# Mutating a nanobody against bacterial thymidylate synthase

Our target was a bacterial thymidylate synthase, possibly a single domain of it: MQITHLLEYTSRTQLRQWLAENHQTAKECWVTVNRSKQPRTDCIPYVEAVEEALCFGWIDSTVKRLPDGRCAQRLSPRRKSSHWTDLNLQRCRSLAERGLMTEAGWQAMPE

Our starting binder was a nanobody of 122 residues: EVQLQASGGGLVQAGGSLRLSCAASGSFHNIYAMAWYRQSPGKERELVAKSYRRFSDYADSVKGRFTISNDAAKNTVDLQMNSLKPEDTAVYYCNAQDSTWTGGVLTPYEVWGQGTQVTVSS

Predicted complex (target, then binder):
Amino acid sequence: MQITHLLEYTSRTQLRQWLAENHQTAKECWVTVNRSKQPRTDCIPYVEAVEEALCFGWIDSTVKRLPDGRCAQRLSPRRKSSHWTDLNLQRCRSLAERGLMTEAGWQAMPE
Amino acid sequence: EVQLQASGGGLVQAGGSLRLSCAASGSFHNIYAMAWYRQSPGKERELVAKSYRRFSDYADSVKGRFTISNDAAKNTVDLQMNSLKPEDTAVYYCNAQDSTWTGGVLTPYEVWGQGTQVTVSS
């Protein structure tokens, strides 16, 4: 799978803005993330990218390592039949408590 | 600006029931949570129940006896209080958490209603 549109963001706020504008029309994005335990300031922590995706009814999937140690994380809309992990359900509850969930996120959640 | 109107308090005998109601009015913000808190004399205000659209949380002391319900279309939250005990006697406060999303910035804020007295006699 080829990276066709890499979002080199450094904060979750930038990713949230992109999702707010594009979540209904885009088929995917790739965003730079940190999946390591060592902090980085040149990309978004992986968990924060997953959280923003869930807020808009999106999900993480394929990941590719970049030569500089960051990862390119693919995000795309959830399919109706997609499997929900307990971890992602817990993340959605936390996001709801923080006021971050959007209507799209709610509509993607199981009953 | 959001304004909260609470109703339904009063005096009831132990074992009885009351239903508190809270409606938000005013500005057209995105209310994402509504809650009931209570405060007894000499104690700190404590959370009783909180509703986040499809999720609800309860204080341990009221689980199984109280039920919070919301109507997101009307921005209302009710607290059905069953099997009331004298220790439930308190001033009950409605709370709403609202947020706005503008230009990629989430701005949360909190609004409190006036208290309503609930008194449970033995």
């Amino acid at each position: 799978m080829q990276i066709t549109h890499l979002l080199e963001y450094t904060s979750r706020t930038q990713l949230r803005q992109w999702l707010a504008e594009n979540h209904q029309t885009a088929k995917e994005c790739w965003v730079t993330v940190n999946r390591s335990k060592q902090p980085r300031t040149d990309c978004i922590p992986y968990v924060e990218a997953v959280e923003e995706a869930l807020c808009f009814g999106w999900i993480d999937s394929t990941v590719k390592r970049l030569p500089d140690g960051r990862c390119a994380q693919r995000l795309s809309p959830r399919r109706k039949s997609s499997h929900w992990t307990d971890l992602n359900l817990q993340r959605c509850r936390s996001l709801a408590e923080r006021g971050l969930m959007t209507e799209a996120g709610w509509q993607a959640m199981p009953e | 600006e959001v304004q909260l109107q609470a109703s339904g308090g009063g005096l009831v005998q132990a074992g009885g029931s009351l239903r508190l109601s809270c409606a938000a009015s005013g500005s057209f913000h995105n209310i994402y949570a509504m809650a009931w808190y209570r405060q007894s004399p000499g104690k700190e205000r404590e959370l009783v129940a909180k509703s986040y659209r499809r999720f609800s949380d309860y204080a341990d002391s009221v689980k199984g006896r109280f039920t919070i319900s919301n109507d997101a279309a009307k921005n209302t939250v009710d607290l059905q209080m069953n099997s009331l005990k004298p220790e439930d006697t308190a001033v009950y406060y409605c709370n709403a958490q609202d947020s706005t999303w503008t230009g990629g910035v989430l701005t949360p804020y909190e609004v409190w209603g006036q208290g309503t007295q609930v008194t449970v006699s033995s």

Positions are numbered sequentially along each chain, without an antibody scheme. Every structure and binding outcome here was estimated by computation, and none was measured.

Let's begin with the site. The nanobody sat against two target helices, one carrying R93, A96 and E97, the other E103 and W106. Its CDR2 loop met both. CDR1 touched target G99 in the connecting loop, while CDR3 reached target L100 and, on another helix, R16. We'll compare each variant with its parent, the best design up to that point.

## Y52P/L106F

Binder Y52, in CDR2, rested on target A96 and E97, and binder L106, in CDR3, on target L100. The calculation disfavored replacing them. No reliable pose emerged, though proline may have distorted CDR2 as well as removing a ring.

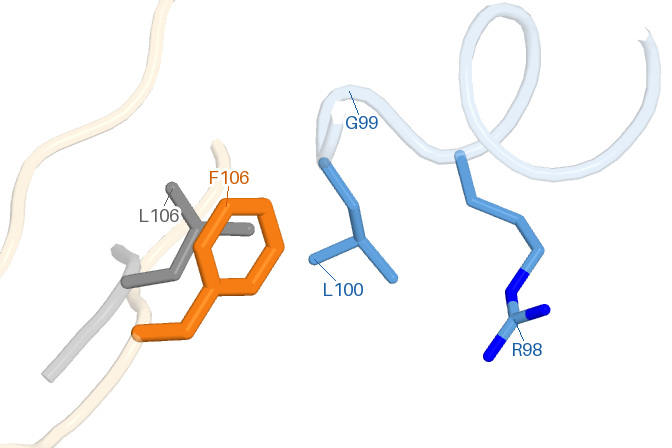
L106F near target R98, G99 and L100, with the old side chain gray, the new one orange and the target blue. The close-ups each come from a single predicted structure, whose polar contacts are dashed; the discussion ignores those that don't recur across predictions.

## R53P/F55L

Both mutations fell in CDR2. Binder R53 formed a salt bridge with target E103 and leaned on W106, while binder F55 covered target R93, A96 and W106. Predicted affinity was far lower. The model could not place this variant with confidence, plausibly because a charge pair and an aromatic surface went together.

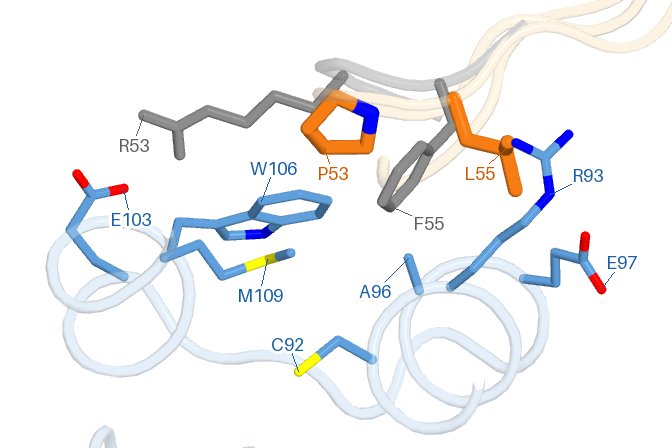
R53P/F55L on the parent's pose, near target R93, E103 and W106.

## W101F/P108Q/E110S

Now to CDR3, where W101 lay against target R16, and P108 and E110 had no lasting target contact. The calculation favored this variant, and it became the parent. Binder F101 touched target T13, R16 and Q17, and binder Q108 hydrogen-bonded to the backbone of target R98. Binder S110 found no partner. The smaller ring may have fitted the helix better while glutamine added an anchor, but we cannot divide the credit.

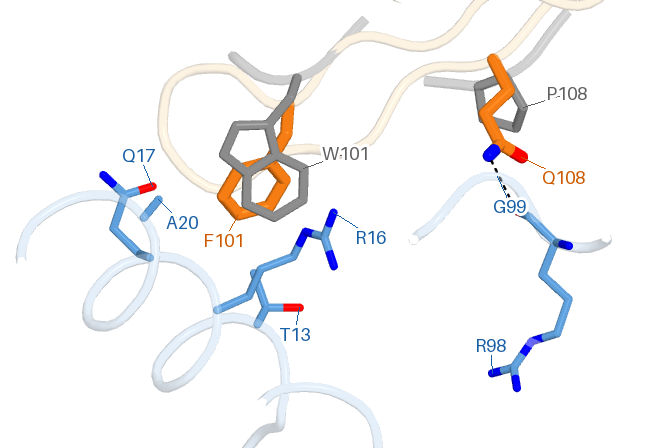
W101F/P108Q near target T13, R16, Q17 and R98.

## Y52V/R53K/R54M

In CDR2, Y52 met target A96 and E97, and R53 met target E103 and W106. Binder R54 lay on target W106 and hydrogen-bonded to the backbones of W106 and P110. By the model, the variant was far less likely to bind.

Binder V52 and K53 kept the same partners, salt bridge included. Binder M54 still touched target W106 but made no hydrogen bonds, and binder F101 lost target T13. The missing bonds and valine's smaller surface may both have mattered.

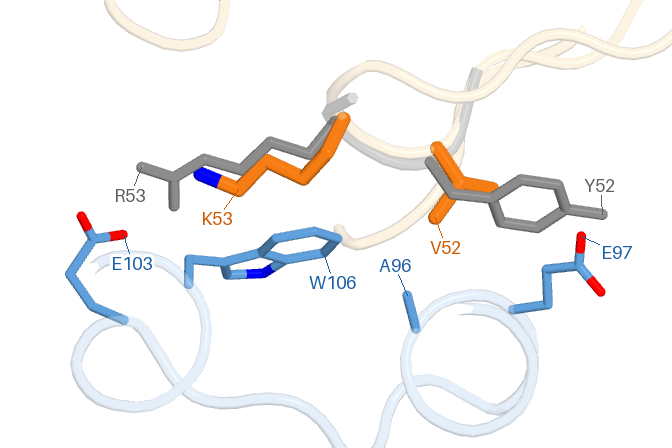
Y52V/R53K near target A96, E97, E103 and W106.

## Y32R/R53K/S99N

These mutations spanned all three loops. Binder Y32 rested on target G99, binder S99 grazed it, and binder R53 engaged target E103 and W106. The calculation strongly disfavored the set and gave no dependable pose. Perhaps a flat ring suited the exposed backbone at glycine better than a flexible, charged chain.

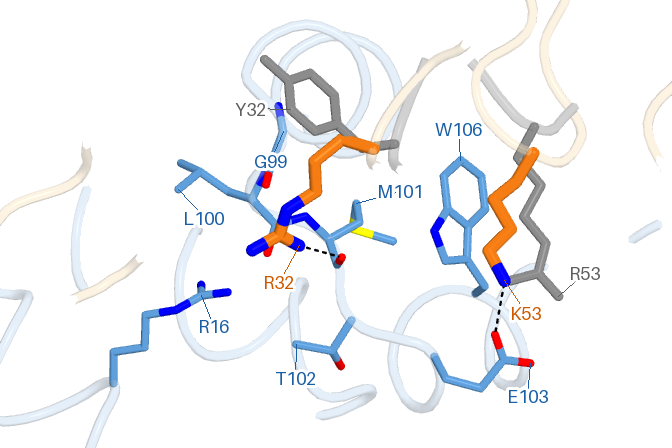
Y32R/R53K near target G99, E103 and W106.

## R54N/L106I

Binder R54 bonded to the target backbone at W106 and P110, while binder L106 only brushed target L100. Predicted affinity fell sharply. With no convincing pose, we can only infer that asparagine lacked arginine's reach, and isoleucine may have contributed too.

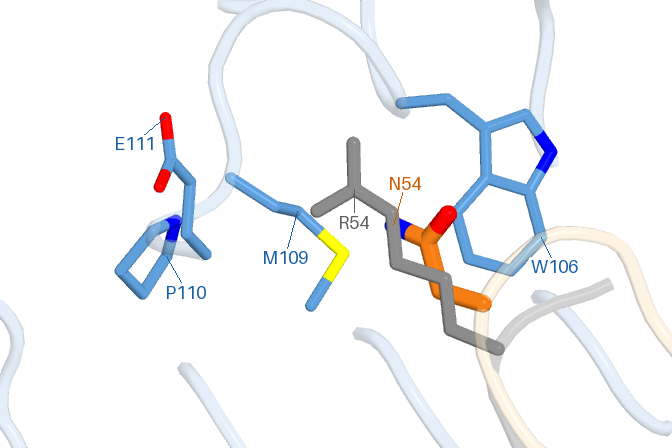
R54N near target W106, P110 and E111.

## Y52H/R53K/F101L

Binder Y52 contacted target A96 and E97, binder R53 target E103 and W106, and binder F101 target T13, R16 and Q17. These mutations were predicted to destabilize the complex greatly. The pose was uncertain, but shrinking two aromatic residues could have loosened separate parts of the interface.

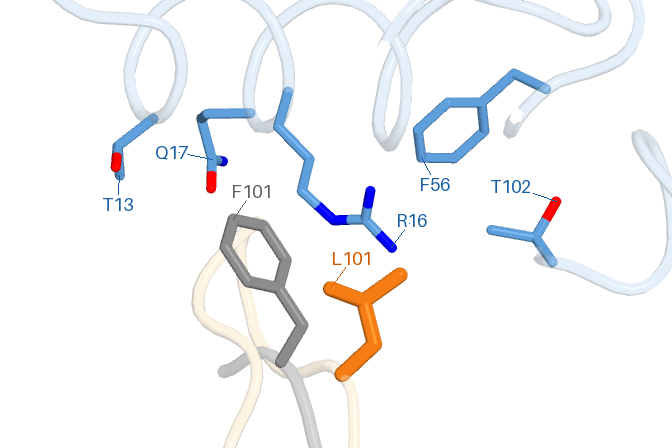
F101L near target T13, R16 and Q17.

## Q97E/Y109T

Binder Q97 and Y109 sat toward opposite ends of CDR3, neither in steady contact with the target. Predicted affinity was higher, and both mutations were carried into the new parent. The replacements made no steady contact either, but binder S99 gained a hydrogen bond to the backbone of target G99. That suggests an indirect effect on the loop's shape.

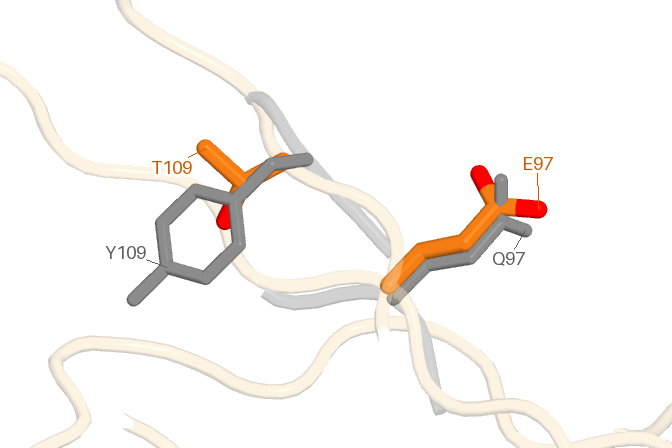
Q97E/Y109T, with no target residue close enough to draw.

## Y32S/R54Q/D57L

In this parent, binder R54 held target W106 and also formed a salt bridge with E111. Binder Y32 covered target G99, and binder D57 paired with target R93, close to the like charge of target E97. The variant was strongly disfavored by the calculation and had no reliable pose. Losing a ring and both charge pairs probably outweighed any relief from repulsion.

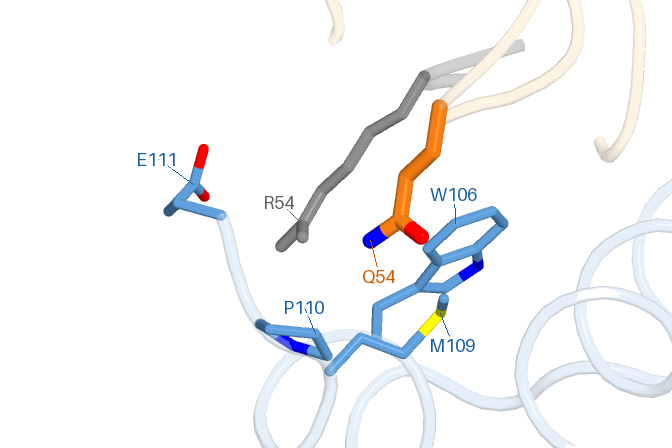
R54Q on the parent's pose, near target W106 and E111.

## Y32L/G103K

Binder Y32 lay on target G99, and G103, in CDR3, skimmed target Q17. Binding became much less likely, by the model, and no clear pose emerged. Leucine may have been a poor substitute for the ring, or CDR3 may have needed glycine's flexibility.

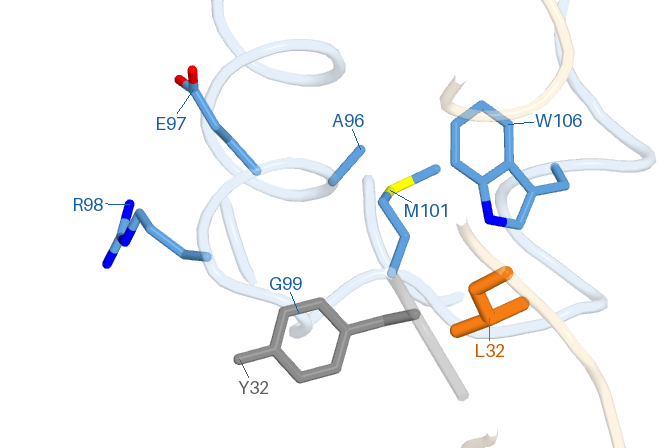
Y32L near target R98, G99 and M101.

## Y52R/F101E/Q108T

Binder Y52 touched target A96 and E97, binder F101 spanned target T13, R16 and Q17, and binder Q108 bonded to the backbone of target R98. Predicted affinity was much lower.

Here the pose shifted. Binder R52 kept tyrosine's partners, but E101 moved to target T102, and T108 lost contact. Binder Y32 gained bonds to the backbones of target A96 and M101, and binder F55 reached target C92. However, binder R54 stopped packing against target W106, and binder S99 and G104 lost their hydrogen bonds. The gains apparently could not repay the disruption of CDR3.

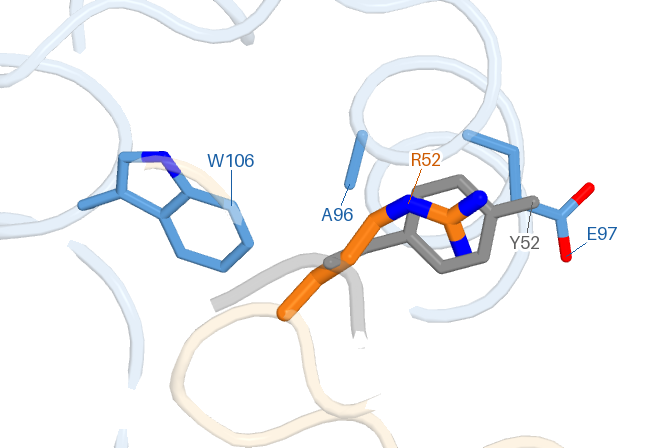
Y52R near target A96, E97 and W106.

## N30D/Y32F/F101Q

In CDR1, N30 grazed target G99 and M101, and Y32 rested on target G99. Binder F101 covered target T13, R16 and Q17. The calculation disfavored the variant.

Binder D30 made no steady contact, F32 touched target R98 and G99, and Q101 kept only target R16, adding a hydrogen bond. Binder Y52 gained a bond to target R93, but binder R54 and S99 lost theirs to the target backbone, and binder F55 left target A96. The new polar contacts seemingly did not replace what was lost.

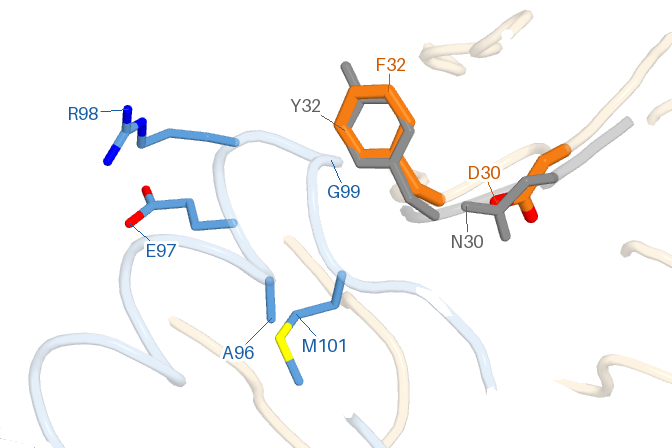
N30D/Y32F near target R98, G99 and M101.

## F55V/L106F

Binder F55 lay across target R93, A96 and W106, and binder L106 against target L100. The pair was predicted to destabilize the complex severely, and no trustworthy pose remained. Valine may have been too small, although L106F had also appeared in an earlier disfavored variant.

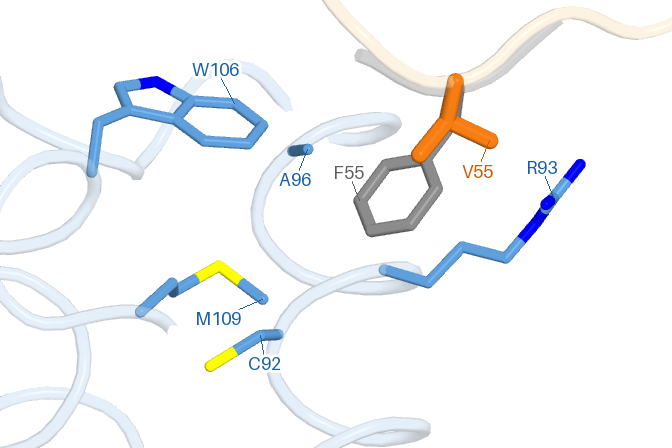
F55V on the parent's pose, near target R93, A96 and W106.

## S56N/S99A/F101I

The backbone of binder S56 bonded to target R93, binder S99 bonded to target G99, and binder F101 met target T13, R16 and Q17. Predicted affinity dropped. Binder N56 lost contact, A99 merely brushed target G99, and I101 kept only target R16. The backbone of binder G104 also lost its bond to target Q17. Several modest losses probably added up.

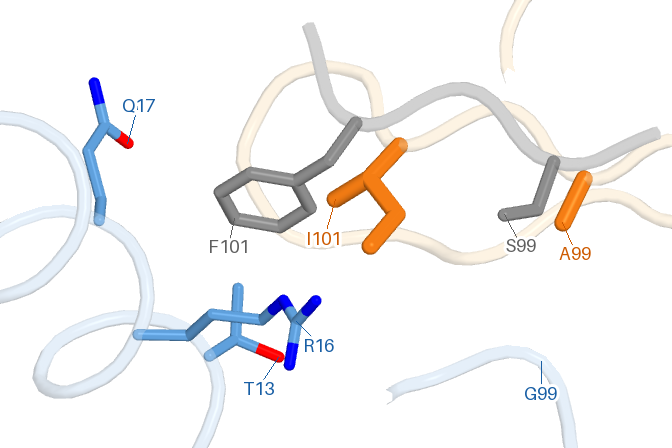
S99A/F101I near target T13, R16, Q17 and G99.

## R53H/S56R

Back in CDR2, R53 paired with target E103 and touched W106, while S56 bonded through its backbone to target R93. The model made this variant far less likely to bind. Binder H53 kept target W106 without the salt bridge, R56 scarcely reached target R93, and S99 lost its hydrogen bond. Histidine, shorter and mostly neutral, was probably a poor partner for glutamate, and target R93 may have repelled the new arginine.

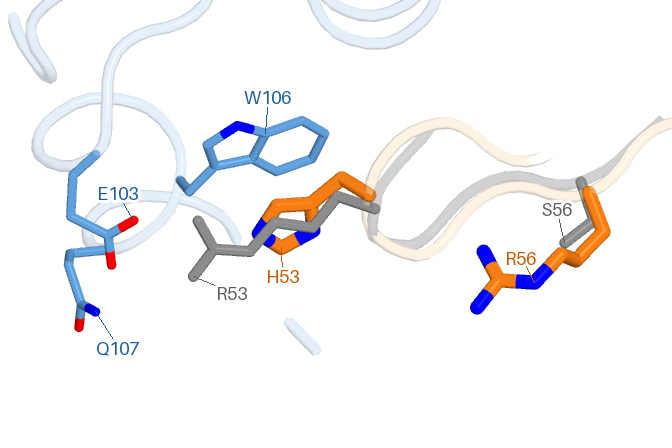
R53H/S56R with target E103, W106 and Q107.

## Y32W/F55N

Binder Y32 covered target G99, and binder F55 covered target R93, A96 and W106. The calculation heavily disfavored this pair and left the pose unresolved. Polar asparagine likely suited that patch poorly, and tryptophan may have crowded the target loop.

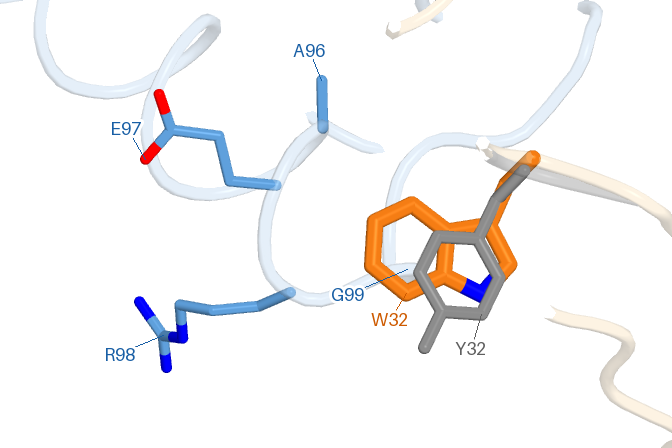
Y32W on the parent's pose, near target R98 and G99.

## N30F/R54L/F55L

Binder N30 lightly touched target G99 and M101, binder R54 held target W106 and E111, and binder F55 met target R93, A96 and W106. Predicted affinity fell steeply. There was no dependable pose to inspect, but leucine presumably replaced neither arginine's polar bonds nor phenylalanine's broad face.

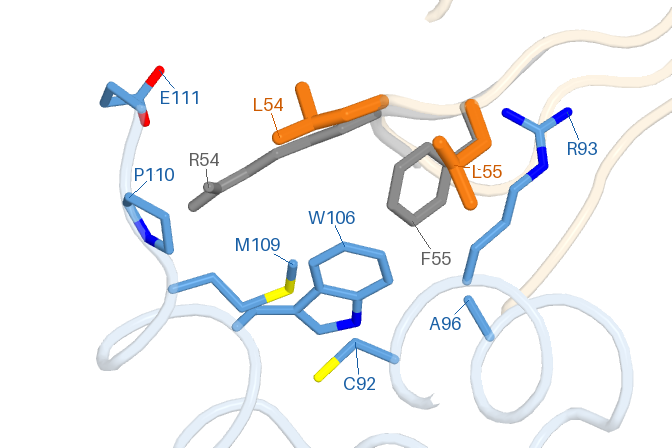
R54L/F55L on the parent's pose, near target R93, W106 and E111.

## R54I/S99A

Binder R54 bonded to the backbone of target W106 and paired with E111, while binder S99 bonded to target G99. The variant was less likely to bind, by the model. Those polar links disappeared, and binder F101 lost target Q17. Binder I54 did settle against target W106 and M109, which may have softened the loss.

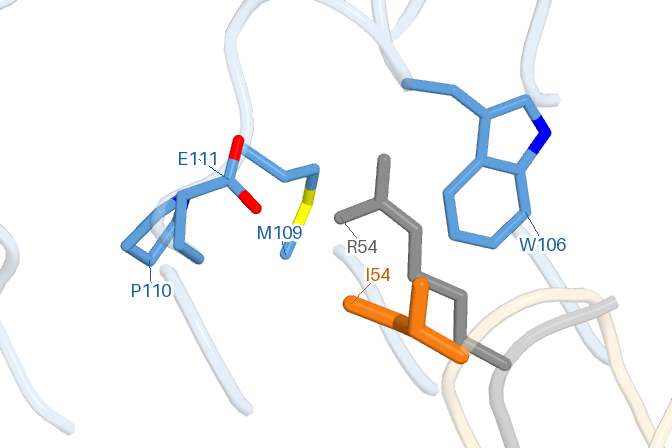
R54I near target W106, M109 and E111.

## R53V/F101E/Q108E

Binder R53 engaged target E103 and W106, binder F101 target T13, R16 and Q17, and binder Q108 the backbone of target R98. The variant was strongly disfavored by the calculation and could not be placed reliably. Putting acids near target arginines apparently did not make up for removing a salt bridge and a ring.

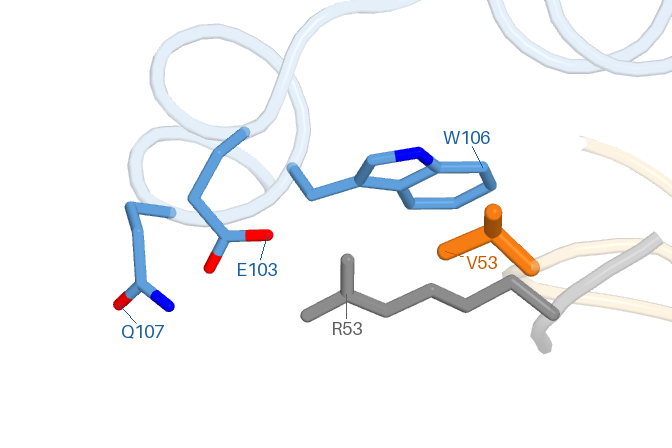
R53V on the parent's pose, near target E103 and W106.

## W101F/P108Q/E110S with Q97E/Y109T

The best design overall carried these five CDR3 mutations: EVQLQASGGGLVQAGGSLRLSCAASGSFHNIYAMAWYRQSPGKERELVAKSYRRFSDYADSVKGRFTISNDAAKNTVDLQMNSLKPEDTAVYYCNAEDSTFTGGVLTQTSVWGQGTQVTVSS

Its predicted affinity was far higher than the starting nanobody's, although confidence in the modelled interface was only moderate.

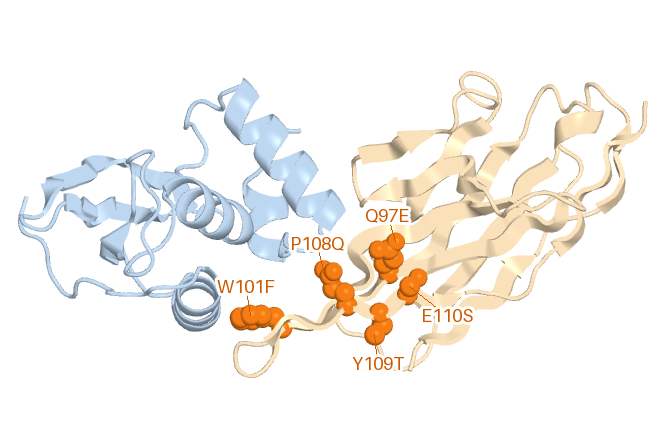
The final complex, with the target pale blue, the binder pale orange and the mutated side chains as orange spheres.

So what did this target want? In CDR2, the predictions favored aromatic Y52 and F55 against the target surface around A96. They favored long, positive side chains at binder positions 53 and 54, resting on target W106 and reaching E103 and E111. Binder D57 and the backbone of S56 held target R93, and in CDR1, tyrosine at 32 covered target G99.

In CDR3, the favored design put F101 against target T13, R16 and Q17, with the backbone of binder G104 bonded to Q17 and binder L106 on target L100. Polar S99 and Q108 bonded to the backbone of the target loop. Even CDR3 positions without steady contacts offered a predicted gain.

The predictions argued against shrinking binder Y52 or F55, replacing Y32, giving up the ring at 101, or exchanging either CDR2 arginine. Even variants with lysine at 53 fared poorly. Every mutation came with others, so these preferences remain inferences, but together they favored preserving the aromatic and charged contacts of CDR1 and CDR2 while adjusting CDR3.